Engineer: The target is a DUF1697 domain-containing protein, and the binder is an antibody Fv.

Target: MRCKHQVQYLALLRGVMPMGPNRIPKMSDLVQLLGTSGLDNVSSYIQSGNVICETSISAKELARHIHQLILEKIGANLAIIVKEKSDLEKAILQNPFPEELDSSRIHLVFTNSHISTERLTEVREMNFTDEIFAVGETCLYMYLPRDARIKKLNNNFLEKKLGIIATTRKLSVIKKLIDRMD

Starting design: VH: EVQLLESGGGLVQPGGSLRLSCAASGFNFRIFRMSWVRQAPGKGLEWVSSILDDNSNTYYADSVKGRFTISRDNSKNTLYLQMNSLRAEDTAVYYCARLTPLENPNFREKAVWGQGTTVTVSS VL: QAVLTQPASLSASPGASASLTCTLRSGISIYYLSIYWYQQKPGSPPQYLLRYRTDSNKQQGSGVPSRFSGSKDASANAGILLISGLQSEDEADYYCMIWHDDHAVFGGGTKLTVL

In silico complex, binder last:
């Protein structure tokens, strides 16, 4: 067994806000902070908080590390969801929505929480009128048309119904993140 | 049960205008991108235009851009194609289509094509 | 600008297999894309056959026999429609299609003759 090898991770910050206690003033400062904390090749993409880095610690340890560092040095209390490039590639390849649906309205929901099969079945059987929920191997999916008559499906709804911590990104954002990862 | 029915085709002189309509039934029209695809006599399929779930997001083939306008009325389940400055090469059968299905355990929408409406542009 | 290339014609005997190719040009990878296939018989509108993205993300059209299947040839950057156990009613024009930058791109079509 090799003692150390670097793994490239994507850390998704949950609940970054433009104002208030969960604001990240500059993503470049966060990148520098993480780099000086022992993470390698740190970069970020857009203000919603998508951090690419390399480390020899586990995904779970990385999530705790980033959470604690942001809380201590910035003051924001943000859950961190950690994925690898292969998780994102699977999410794109396994996207159940046809390209004929407006791709700018397709959202991918990532979590590291265990999801109860019973609760997942309950949500899958719900009627969302014009909105569509789907389940994938590495993420959940939401189609949220602009002209939806009733707007019910969102990240917070899924967190409450499934008892999970999750964060949502547009399909286009995930495609760009794949391009930025080795 | 799922249907698309085109209308509004006809004979028109070069430079003329036509408005095509497509009545949709049997599915949740408002959530889908809808498309117009045409086929000239003896030729293959050519995508003409698509519209997303509202009128703010429209896309056109280069051959029709600036002359054709796609629109939809989600309350009436109707798709439209306004064709201006028509040319001989616009002669074709015009199909209204939802090109791809959407199927999952709780939602089933089949791909569907209309029967087509013929546009003939000739002096 | 995306271009799909299909051979103009293909002939095969009843009971044999036909492999219809759909090659994506212009430096765009087919890897993440769905390939959609349509059949058209004379005097009729096109009819959806199937979609293929991966072996675990594909879809057979309603009523389309299982002898129709999709795949990809990654080295050729191409989609493939395989028709096995050819029957005389399979004689038709076959079109592939992809979505690219919110444009639908159709191939030129392949006329399949069953002799």

What does the site look like?

Analyst: It centres on a target loop, N95 to D102, that mixes hydrophobic and acidic residues. On one side, VL meets the helix bearing E89, I92 and L93. On the other, VH reaches D130, I132 and the stretch from Y143 to R149. Binder residues carry a VH or VL label, unlabelled residues are the target's, and numbering is sequential along each chain. All structures and binding effects here are computed, with none measured experimentally.

Engineer: Does VL W99R weaken binding?

Analyst: Yes, it is predicted to. This CDR-L3 tryptophan rests against E99 and E100. Arginine forms a salt bridge to E100, but VH T100 loses a hydrogen bond to that residue, and VH L102 leaves F97. The new charge pair apparently cannot make up for the ring. The start remains the current lead.

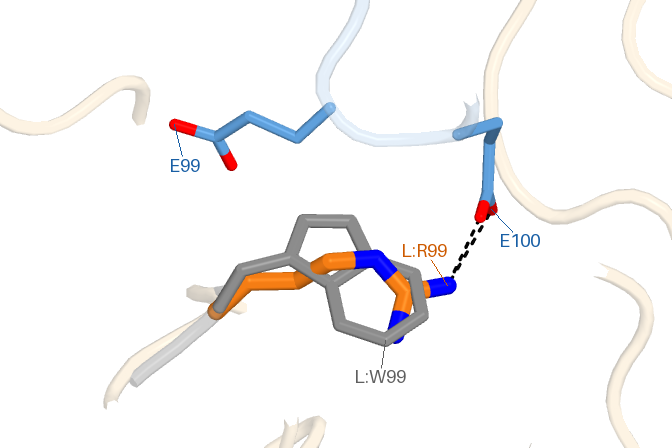
VL W99R beside target E99 and E100, with the old side chain gray, the new one orange and target residues blue. Only one of the repeated predictions is pictured each time, with dashes for its possible hydrogen bonds; the discussion ignores those that don't recur across predictions.

Engineer: In what direction, if any, would VH E109A/VL R53K move binding?

Analyst: Predicted binding stays put, so neither swap is kept. VH position 109, in CDR-H3, has no stable contact either way. VL R53, in CDR-L2, hydrogen-bonds to the backbone of I92, L93 and N95 and forms a salt bridge with E99. Lysine retains only the I92 bond and packing against L93. The contacts don't explain why that costs so little.

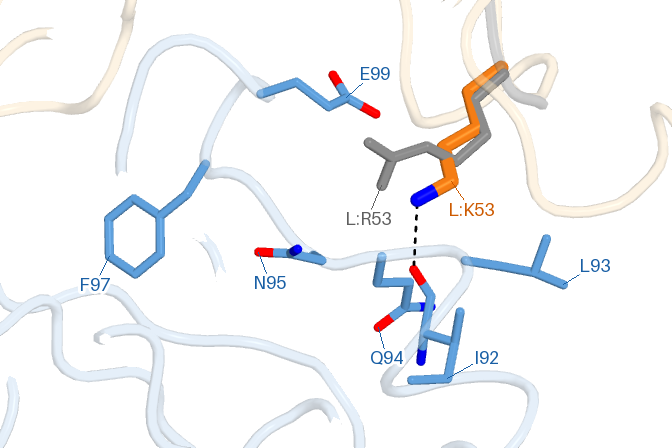
VL R53K with target I92, L93, N95 and E99.

Engineer: Is VH I31W/R98P an upgrade or a downgrade?

Analyst: A large predicted downgrade. VH I31, in CDR-H1, lies against D130 and bonds through its backbone to Y143, while VH R98 only grazes E100. The variant cannot be placed reliably, so its contacts are unknown. Tryptophan may crowd the interface, or proline may distort the base of CDR-H3; this step cannot separate them.

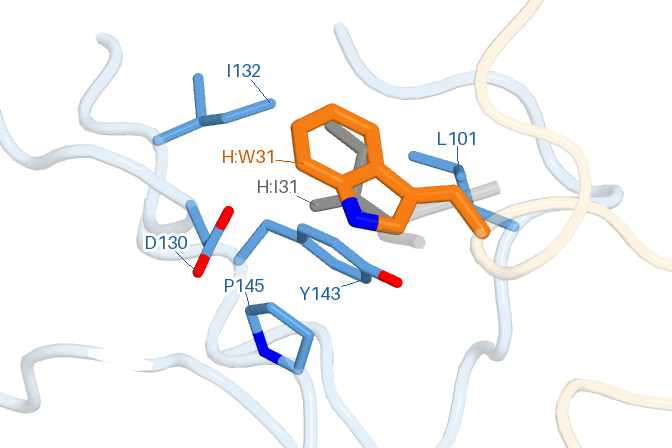
VH I31W with target L101, D130, Y143 and P145.

Engineer: Gain, loss or no change from VL Y32H?

Analyst: A predicted loss. This CDR-L1 tyrosine hydrogen-bonds to E89 and covers E89, I92 and L93. Histidine holds only L93, probably because it is too short to span that face of the helix.

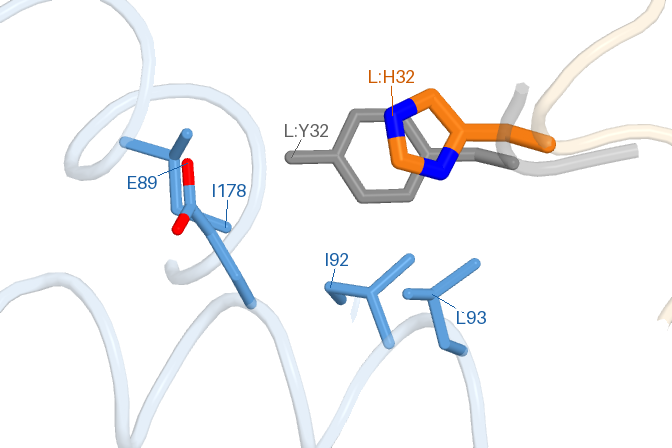
VL Y32H with target E89, I92 and L93.

Engineer: Claim: the VH T100R variant binds better than the current lead. Agree or disagree?

Analyst: Disagree; it is expected to bind worse. In CDR-H3, threonine's hydroxyl bonds to E100. Arginine trades that for a salt bridge to E99 and contact with P98. Further along, VH L102, VH N106 and VH F107 lose F97, R124 and I132 respectively, suggesting that the bulk displaces the loop.

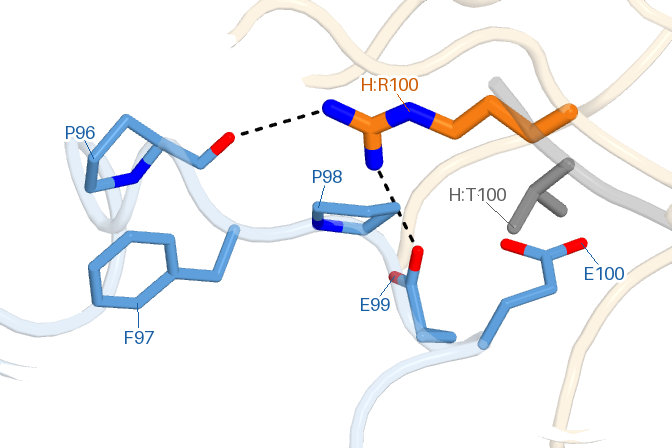
VH T100R with target P98, E99 and E100.

Engineer: Does VL R53N weaken binding?

Analyst: Yes, sharply, in the prediction. No dependable bound arrangement emerges, so there are no new contacts to inspect. Asparagine plausibly lacks the reach that lets arginine engage the target backbone from I92 to N95.

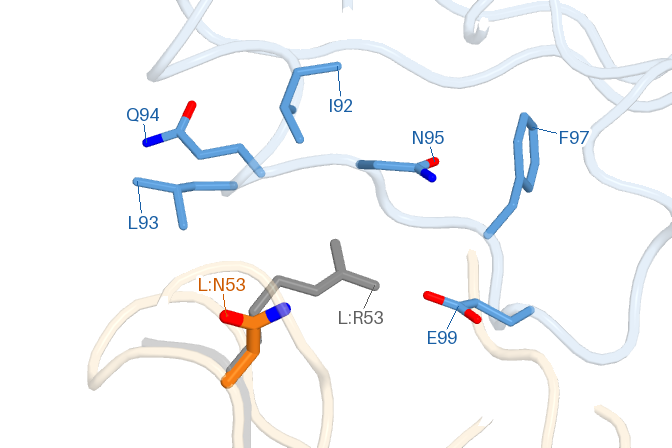
VL R53N with target I92, L93, N95 and E99.

Engineer: Which way, if any, would VH P101A move binding?

Analyst: Upward, as modelled, and this variant becomes the current lead. Both proline and alanine merely brush P98. Elsewhere, VH I31 gains contact with L101, and VL S34 loses a backbone bond to E99. Removing proline's constraint may let CDR-H3 settle better, though the contacts offer no clear explanation.

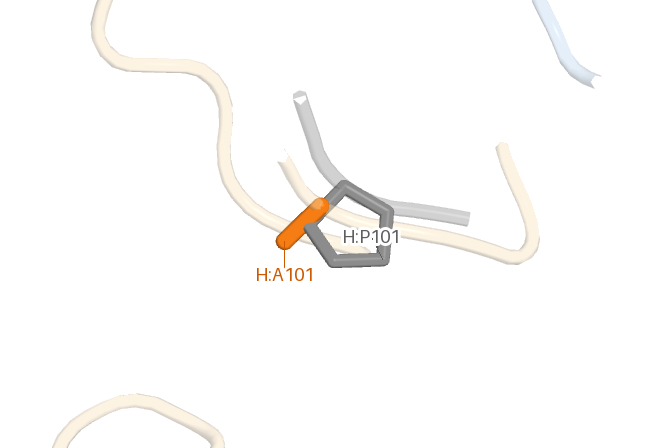
VH P101A, with no target residue near enough to draw.

Engineer: Is VH T100S/N104V an upgrade or a downgrade?

Analyst: A predicted upgrade, and both CDR-H3 swaps carry forward. Serine keeps the hydrogen bond to E100 with less bulk. VH N104 only skims I132 and F133, whereas valine sits against P96. That nonpolar pairing could help, but neither swap is tested alone, so the credit stays with the pair.

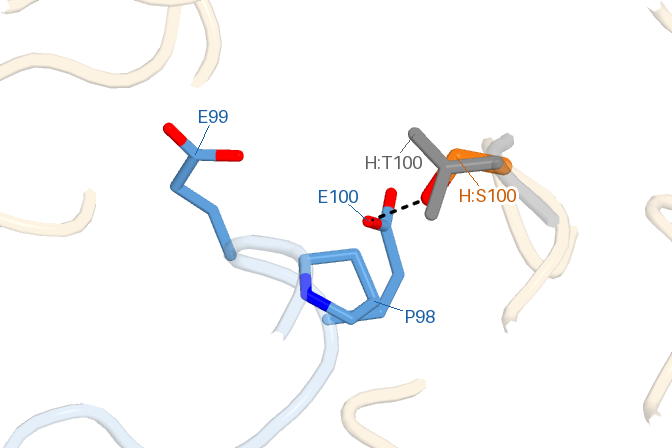
VH T100S with target P98, E99 and E100.

Engineer: Gain, loss or no change from VL Y31V?

Analyst: No change is predicted, and the current lead stands. The CDR-L1 tyrosine leans on L93, which valine hardly reaches. This contact seems dispensable, perhaps because other VL residues also cover L93.

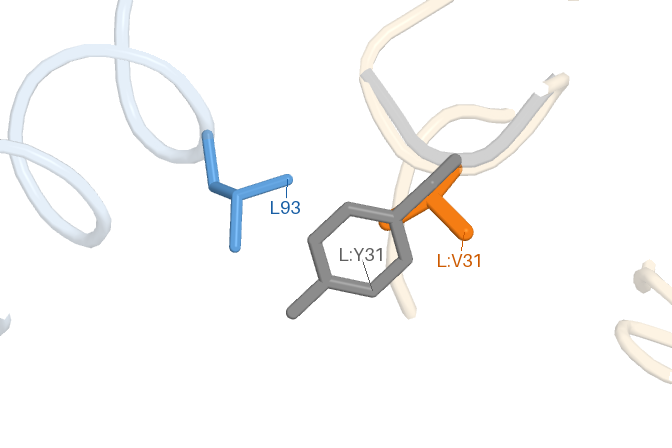
VL Y31V with target L93.

Engineer: Claim: the VL R53D variant binds better than the current lead. Agree or disagree?

Analyst: Disagree; its computed binding is worse. Aspartate gives up arginine's bonds to the target backbone and its salt bridge to E99, and scarcely meets L93. VL T54 also loses L93. As with asparagine, short reach is a likely cause, and a negative charge near E99 is unlikely to help.

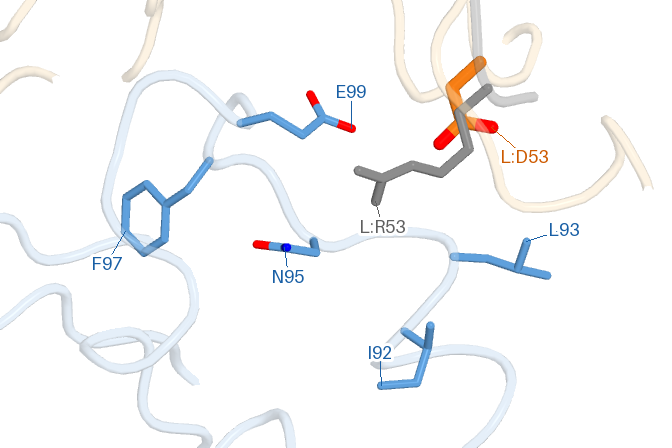
VL R53D with target I92, L93, N95 and E99.

Engineer: Does VH A101G/N106T weaken binding?

Analyst: No, modelled binding looks unaffected, and neither swap is kept. Glycine adds a backbone hydrogen bond to E100, while threonine forfeits asparagine's bonds to the backbone of R124 and E125. These CDR-H3 changes may cancel, or each may matter little.

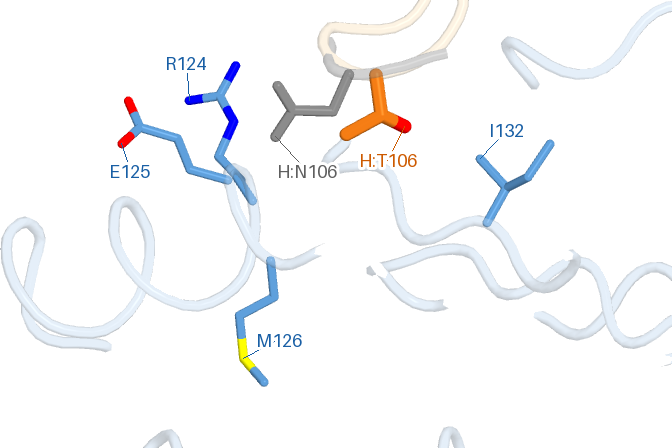
VH N106T with target R124, E125 and I132.

Engineer: In what direction, if any, would VH L52N move binding?

Analyst: Upward, by prediction, so it joins the current lead. This CDR-H2 leucine presses a nonpolar side chain against acidic D102. Asparagine keeps the contact and adds a hydrogen bond, which likely suits the carboxylate better. Nearby, VH D53 gains a bond to the D147 backbone, and VH I31 shifts from L101 to P145.

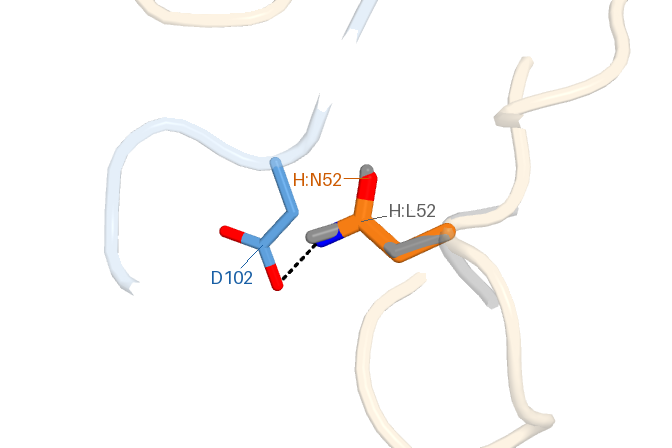
VH L52N with target D102.

Engineer: Is VH A97K/F107P an upgrade or a downgrade?

Analyst: A predicted downgrade. At the base of CDR-H3, VH A97 has only marginal contact with E100, and lysine finds no lasting partner. VH F107 rests on I132, a contact proline loses. Lost hydrophobic packing, a bent loop or a poorly fitting lysine could each contribute.

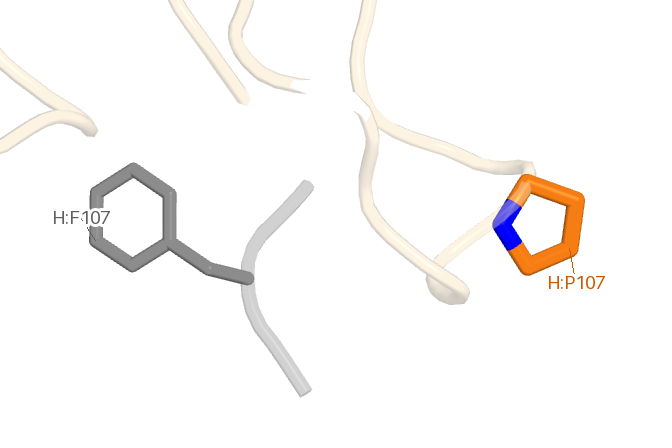
VH F107P, with the old binder laid onto the new pose and no target residue near enough to draw.

Engineer: Gain, loss or no change from VH D53W?

Analyst: A loss, as computed. This CDR-H2 aspartate sits near the like charge of D102, yet it touches P145 and bonds to the backbone of R146 and D147. Tryptophan instead contacts L101 and bonds to D102, while VH I31 loses Y143 and P145. Holding that stretch seems to matter more than relieving the repulsion.

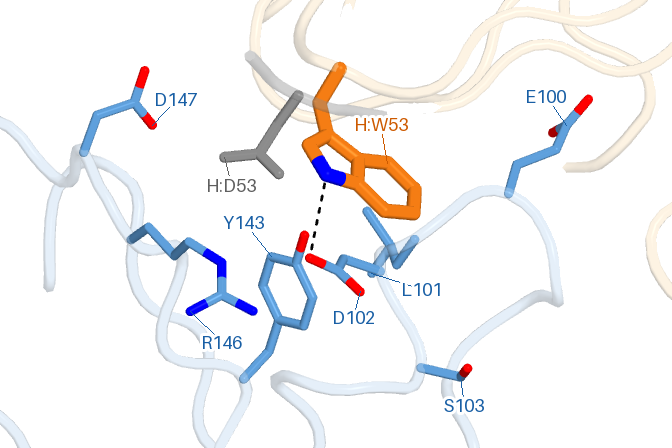
VH D53W with target L101, D102, R146 and D147.

Engineer: Which design comes out best overall?

Analyst: The one carrying VH L52N/T100S/P101A/N104V, with VL unchanged. It is predicted to bind far better than the start, and its interface is modelled with confidence.

Final design: VH: EVQLLESGGGLVQPGGSLRLSCAASGFNFRIFRMSWVRQAPGKGLEWVSSINDDNSNTYYADSVKGRFTISRDNSKNTLYLQMNSLRAEDTAVYYCARLSALEVPNFREKAVWGQGTTVTVSS VL: QAVLTQPASLSASPGASASLTCTLRSGISIYYLSIYWYQQKPGSPPQYLLRYRTDSNKQQGSGVPSRFSGSKDASANAGILLISGLQSEDEADYYCMIWHDDHAVFGGGTKLTVL

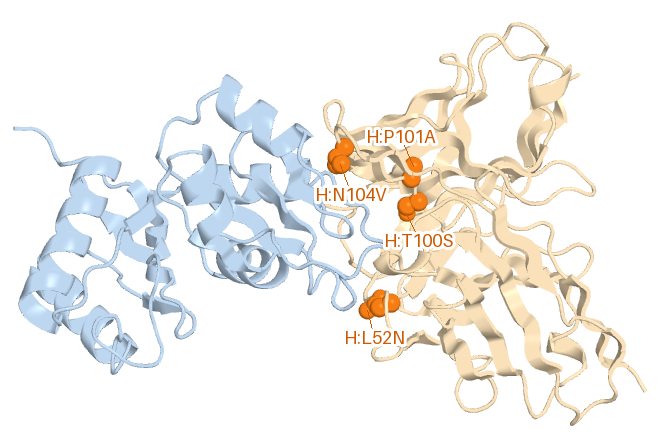
The whole final complex, with the target pale blue, the binder pale orange and side chains that differ from the start as orange spheres.

Engineer: So what does this target want from a binder?

Analyst: Along the acidic loop, the predictions favor compact hydrogen-bonding side chains, VH S100 for E100 and VH N52 for D102, alongside the broad ring of VL W99. At the helix, they favor tyrosine at VL 32 and a long, positive side chain at VL 53, while VL 31 tolerates something smaller.

In CDR-H3, they prefer alanine to proline at VH 101. The best model also sets hydrophobic VH L102 against F97 and P98, VH V104 against P96 and A134, and VH F107 against I132, though no step isolates their contributions. In CDR-H2, VH D53 holds the backbone of R146 and D147.

The predictions argue against short residues at VL 53, tryptophan at VH 53, and the paired swaps that combine added bulk with a new CDR-H3 proline. They also disfavor arginine at VL 99 or VH 100: even on an acidic site, a new salt bridge can come with weaker predicted binding when neighboring contacts are lost.